Biochemist: The target is a bacterial type II toxin-antitoxin mRNA interferase toxin of the RelE/StbE family.

Its sequence is: MYKVVYLEQVEADLKKLDKPVIRKILDRVEKYLAQDPKGIGKPLKGEFQGYWRYRWGDYRVIYKISEKEILIAVLRIAHRKSVYEQ

The starting nanobody, numbered sequentially along its chain, is: QVQLQESGGGLVEAGGSLRLSCLGSGLTSSIDLMGWFRQAPGKEREFVASITSGGGITVYADSVKGRFTISRDNAKNTVYLQMSSLKPEDTAVYYCAGGREIDFTVWGQGTQVTVSS

Structural biologist: Every structure and change in binding here is predicted, not measured.

Biochemist: What does the first trial, S50H+G54N, do?

Structural biologist: In the binder's CDR2, Ser50 grazes target Val5, and the Gly54 backbone hydrogen-bonds to target Glu8. The pair is strongly disfavored by the calculation. No reliable complex emerges, and neither replacement can be blamed alone.

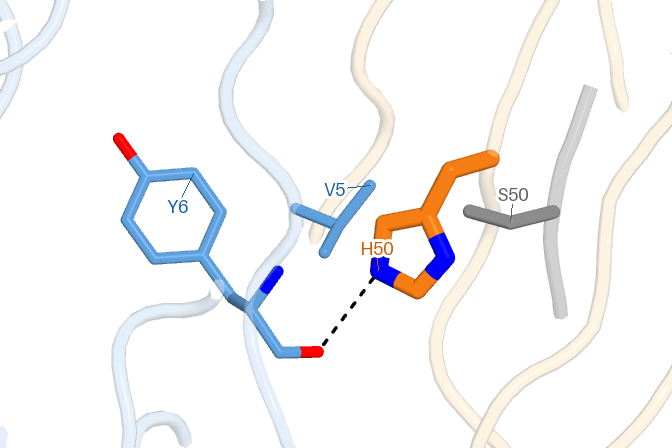
S50H near target Val5 and Tyr6, with the old side chain gray, the new one orange and target residues blue. Throughout, dashed lines are the polar contacts of just the one model drawn; only those that persist from model to model count as bonds in the text.

Biochemist: What about E101D+F104W, in CDR3?

Structural biologist: Glu101 touches target Leu7 and Leu75, hydrogen-bonds to Tyr51 and forms a salt bridge with Lys64, while binder Phe104 brushes target Leu71. Computed binding goes down sharply, leaving no trustworthy structure to explain why.

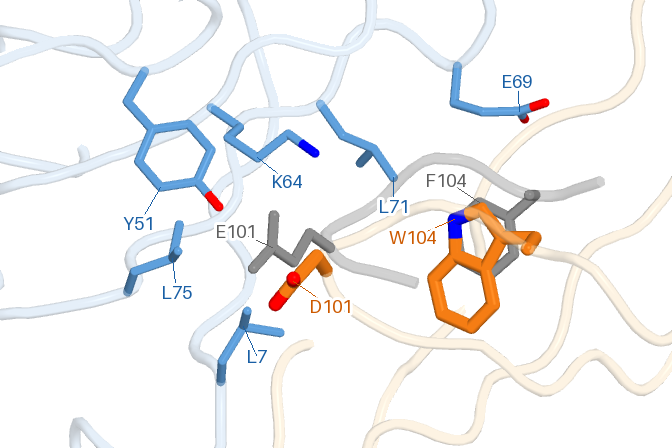
E101D+F104W near target Tyr51, Lys64 and Leu71.

Biochemist: And L33Y, in CDR1?

Structural biologist: Leu33 rests against target Leu7. The replacement is expected to help, and this design becomes the current lead. Tyr33 reaches both Val5 and Leu7 on the target, and the binder shifts. Its Thr52 trades target Leu7 for Tyr6 and a hydrogen bond to Glu11. In the framework, Phe37 gains target Lys3, while Phe47 leaves target Val5 and Leu71. The gain may come from the broader ring, the new seating or both.

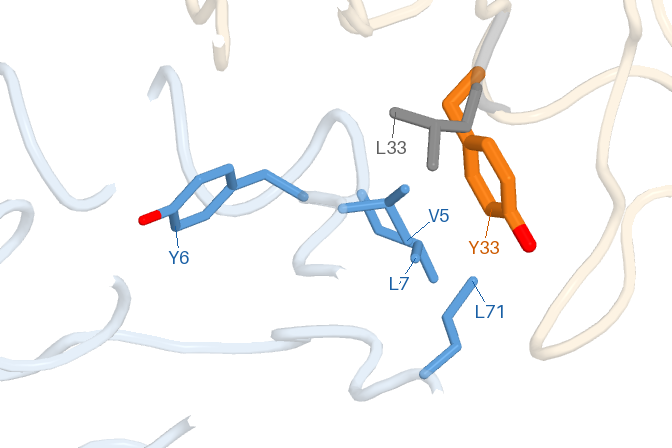
L33Y near target Val5 and Leu7, with the old binder laid onto the new pose.

Biochemist: With Tyr33 carried forward, how does S50N+V59F fare?

Structural biologist: Ser50 only skims target Val4 and Val5, and Val59, also in CDR2, meets target Tyr6 and Glu30. Computed binding goes up, making this the current lead. Asn50 hydrogen-bonds to the target's Val4 backbone and sits against Val5, while Phe59 covers target Lys3, Val4 and Glu30. An amide plausibly suits the strand's backbone, and a ring offers more surface, but their contributions cannot be separated.

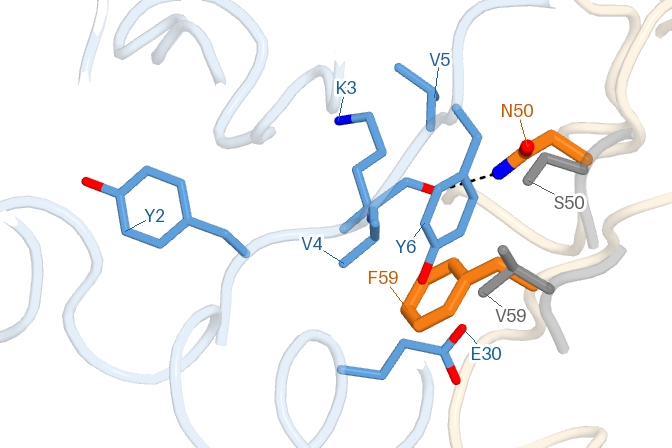
S50N+V59F near target Lys3, Val4, Val5 and Glu30.

Biochemist: What happens with Y33I+T52I on that design?

Structural biologist: Tyr33 now leans on target Val5, and Thr52 touches target Tyr6 and hydrogen-bonds to Glu11. The pair is expected to hurt badly, and no dependable binding mode appears. Isoleucine cannot make threonine's hydrogen bond, though losing the ring could matter too.

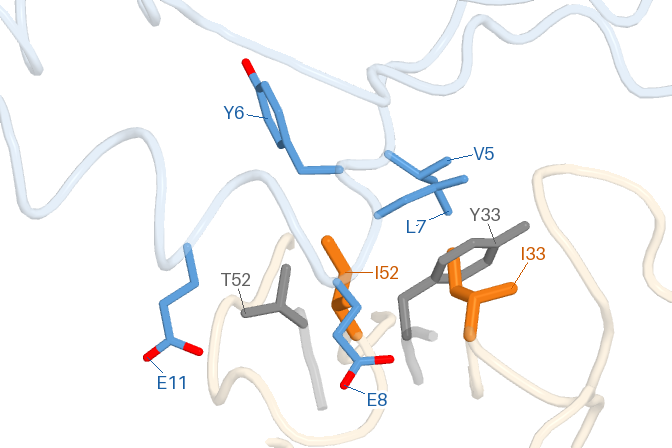
Y33I+T52I near target Val5, Tyr6 and Glu11.

Biochemist: How about I57F?

Structural biologist: Ile57, in CDR2, nestles among target Tyr6, Val10, Glu11 and Leu14. The calculation strongly disfavors phenylalanine and cannot place the binder with confidence. The ring is probably too bulky for this patch between strand and helix.

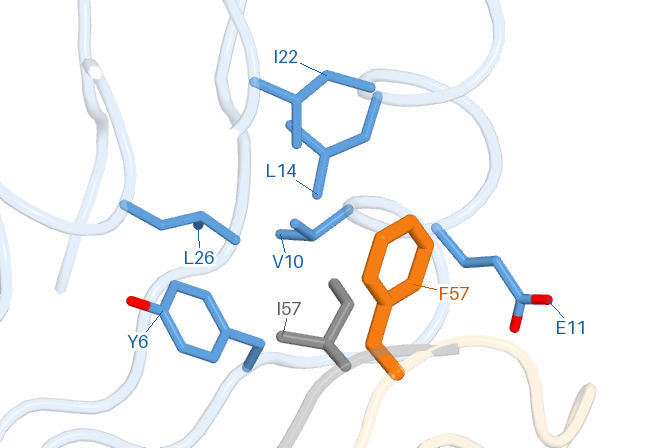
I57F near target Tyr6, Val10, Glu11 and Leu14.

Biochemist: What does I102Y do?

Structural biologist: Ile102, in CDR3, lies across the target's strand residues Lys64, Ser66 and Leu71. Computed binding goes down. Tyrosine keeps the first two but loses Leu71, and binder Glu101 loses its salt bridge. A flat ring may fit here less well than a branched chain.

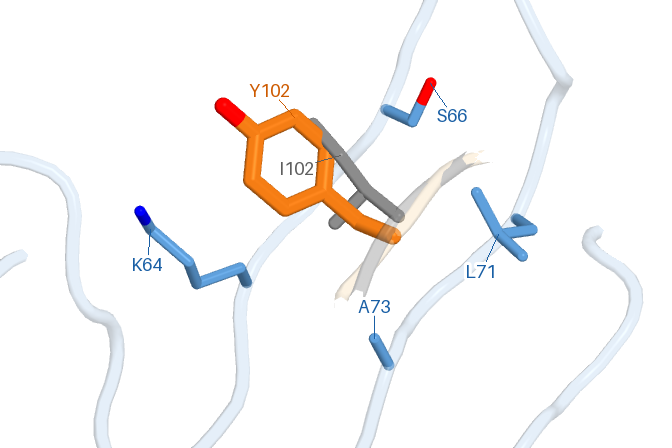
I102Y near target Lys64, Ser66 and Leu71.

Biochemist: And Y33L+T52F?

Structural biologist: Tyr33 contacts target Val5, while Thr52 engages target Tyr6 and Glu11. This trial is heavily disfavored by the calculation, with no convincing complex. It again removes both a ring at 33 and a hydroxyl at 52, so either could be responsible.

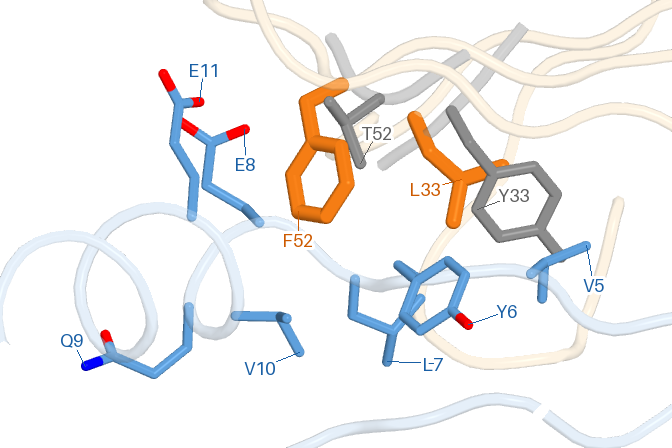
Y33L+T52F near target Val5, Tyr6 and Glu11.

Biochemist: What comes of G55P?

Structural biologist: The backbone of Gly55, in CDR2, hydrogen-bonds to target Glu11. Proline is expected to hurt greatly, and the binder's placement becomes uncertain. Proline lacks a backbone NH and restricts the loop's shape, which probably spoils the fit around that glutamate.

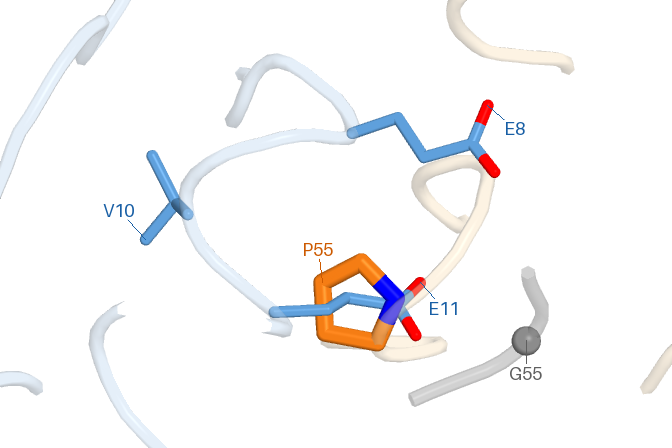
G55P near target Glu8 and Glu11, with the variant laid onto the earlier design's pose.

Biochemist: How does I102F compare with the current lead?

Structural biologist: Ile102 spans target Lys64, Ser66 and Leu71. Computed binding goes down steeply. Phenylalanine keeps Lys64 and reaches target Ala73, but gives up Ser66 and Leu71, and binder Glu101 again loses its salt bridge. Both aromatic replacements abandon Leu71, suggesting that shape matters beyond hydrophobicity.

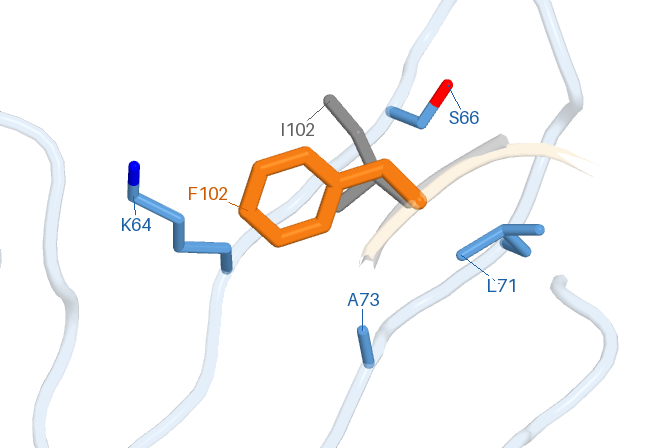
I102F near target Lys64, Ser66, Leu71 and Ala73.

Biochemist: What about D32I?

Structural biologist: Asp32, in CDR1, sits against target Leu7. Isoleucine is strongly disfavored by the calculation and yields no credible arrangement. The contacts do not explain this, since a hydrophobic residue would seem to suit leucine.

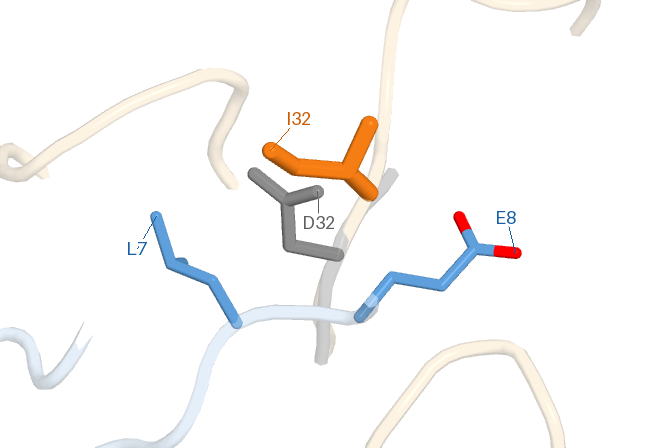
D32I near target Leu7 and Glu8.

Biochemist: And G54N by itself?

Structural biologist: In the current lead, the Gly54 backbone hydrogen-bonds to target Glu11. The replacement is expected to hurt. Asn54 touches target Glu8 and makes its own hydrogen bond to Glu11, but binder Gly55 loses its bond to that glutamate and Thr52 its packing against it. Binder Phe104 also leaves target Val5. The added side chain seems to disturb more than it contributes.

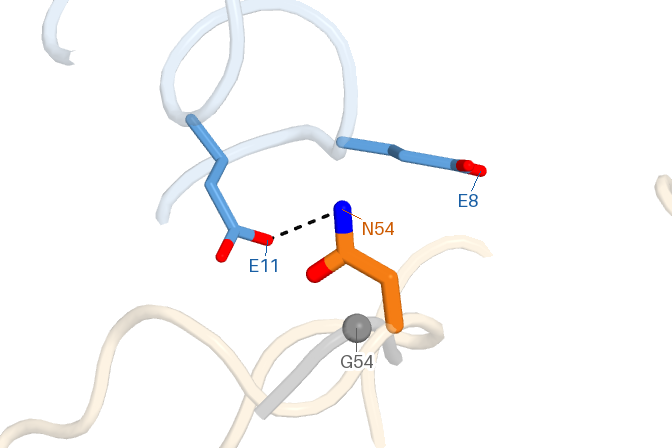
G54N near target Glu8 and Glu11.

Biochemist: What does D32S give?

Structural biologist: Asp32 contacts target Leu7. With serine, computed binding goes far down. Ser32 merely grazes target Glu8. Since isoleucine also fares badly, aspartate's shape or charge may support the loop, though the contacts do not establish that.

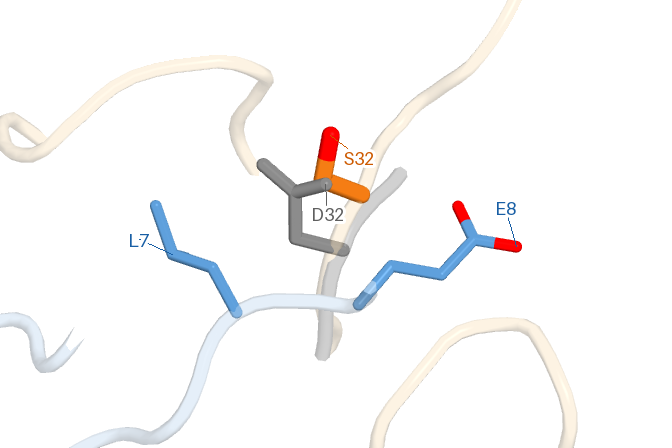
D32S near target Leu7 and Glu8.

Biochemist: How does E101F fare?

Structural biologist: Glu101 forms a salt bridge with target Lys64. Computed binding stays about level, so the current lead keeps glutamate. Phe101 lies against target Leu7, Tyr51, Lys64 and Leu75, and that packing may offset the lost charge pair.

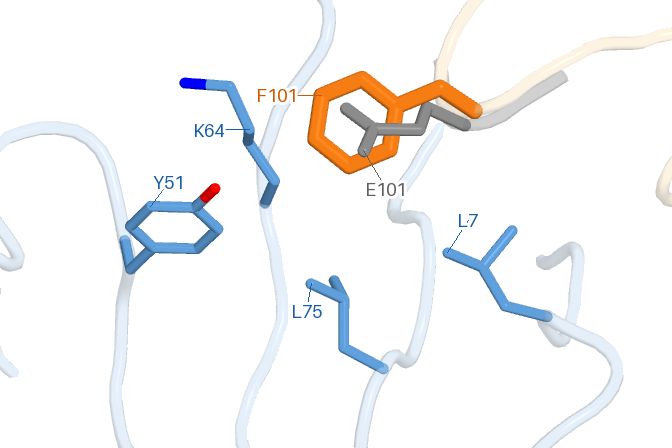
E101F near target Leu7, Tyr51, Lys64 and Leu75.

Biochemist: What about Y33I alone?

Structural biologist: Tyr33 rests on target Val5. Isoleucine is expected to hurt severely, and no well-defined complex remains. This replacement is therefore damaging even without T52I, perhaps because a shorter, branched chain cannot hold the seating that tyrosine supports.

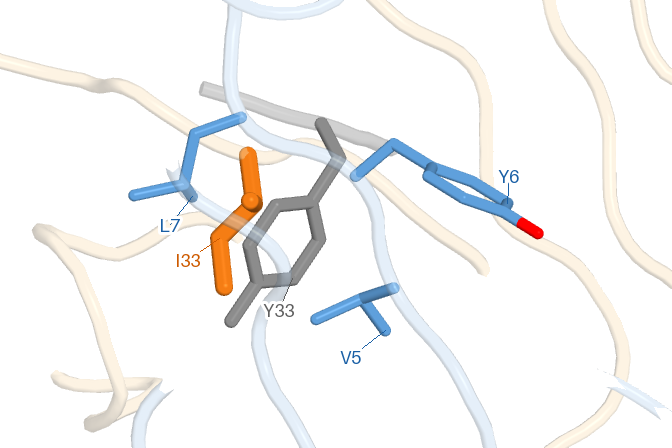
Y33I near target Val5, Tyr6 and Leu7.

Biochemist: And N50Y?

Structural biologist: Asn50 hydrogen-bonds to the target's Val4 backbone and touches Val5. Tyrosine is disfavored by a wide margin in the calculation, with no reliable placement. It probably crowds the strand and cannot reproduce the amide's bond.

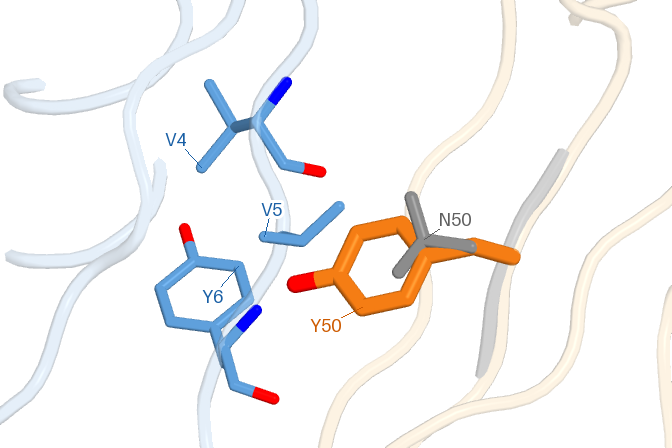
N50Y near target Val4 and Val5, with the variant laid onto the earlier design's pose.

Biochemist: What does G55H do?

Structural biologist: Gly55 meets target Glu11 through a backbone hydrogen bond. Histidine is expected to hurt substantially, and the binder finds no clear position. Unlike proline, histidine keeps its backbone NH, so the shared problem is more likely added bulk or the loss of glycine's flexibility.

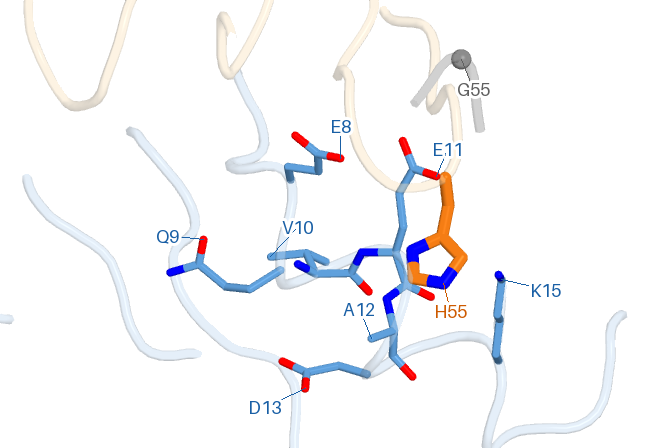
G55H near target Glu8 and Glu11, with the variant laid onto the earlier design's pose.

Biochemist: What happens with Y33L+N50S?

Structural biologist: Tyr33 and Asn50 both meet target Val5, and Asn50 also bonds to target Val4. Computed binding goes down a long way, and the complex is uncertain. This variant is the starting design with only V59F, so Phe59 apparently needs Tyr33, Asn50 or both alongside it.

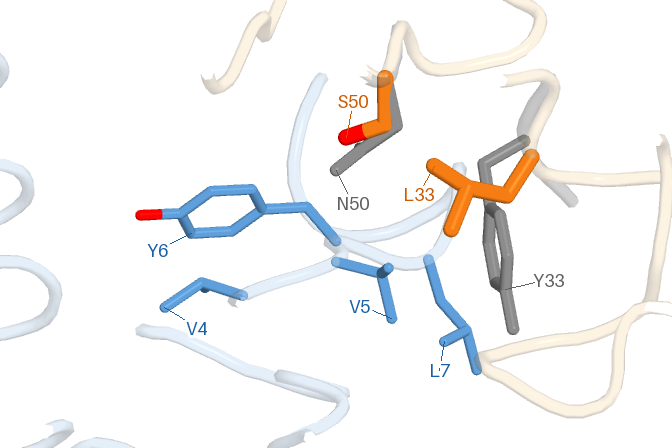
Y33L+N50S near target Val4, Val5 and Leu7, with the variant laid onto the earlier design's pose.

Biochemist: Which design comes out best overall?

Structural biologist: The one carrying L33Y+S50N+V59F. Its computed binding is far better than that of the starting nanobody, though its interface is predicted with only moderate confidence.

Its sequence is: QVQLQESGGGLVEAGGSLRLSCLGSGLTSSIDYMGWFRQAPGKEREFVANITSGGGITFYADSVKGRFTISRDNAKNTVYLQMSSLKPEDTAVYYCAGGREIDFTVWGQGTQVTVSS

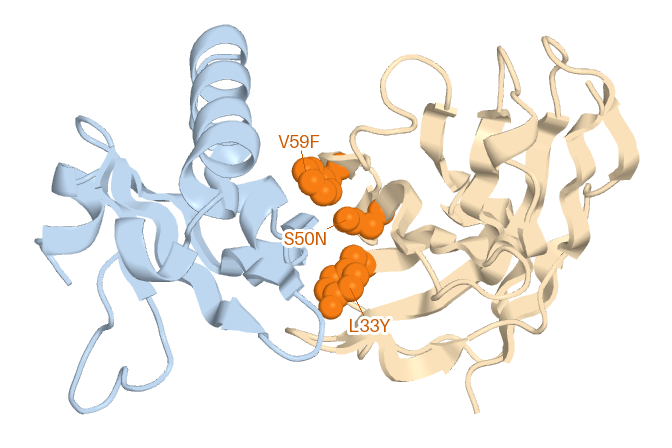
The whole final complex, with the target pale blue, the binder pale orange and the side chains from L33Y+S50N+V59F as orange spheres.

Biochemist: So what does this target want from a binder?

Structural biologist: The predictions favor a binder that covers the target's strand from Lys3 to Tyr6 and cups the nearby Glu11. Along the strand, they favor tyrosine at binder position 33 against target Val5. They also favor, as a pair, an asparagine at 50 that bonds to the target's Val4 backbone and a phenylalanine at 59 over target Lys3, Val4 and Glu30. Around Glu11, the preferred arrangement uses the hydroxyl of binder Thr52 and the backbone of Gly54, Gly55 and Gly56, although Thr52 is never replaced alone and Gly56 is untested.

Isoleucine is favored at binder position 57, against target Tyr6, Val10 and Leu14, and at 102, against target Lys64, Ser66 and Leu71. Aspartate is preferred at 32 for reasons that remain unclear, while 101 accepts either a glutamate paired with target Lys64 or a phenylalanine lying on the surrounding surface. The predictions argue against aromatic rings at 50, 57 and 102, against trading Tyr33 for an aliphatic residue, and against adding side chains at Gly54 or Gly55.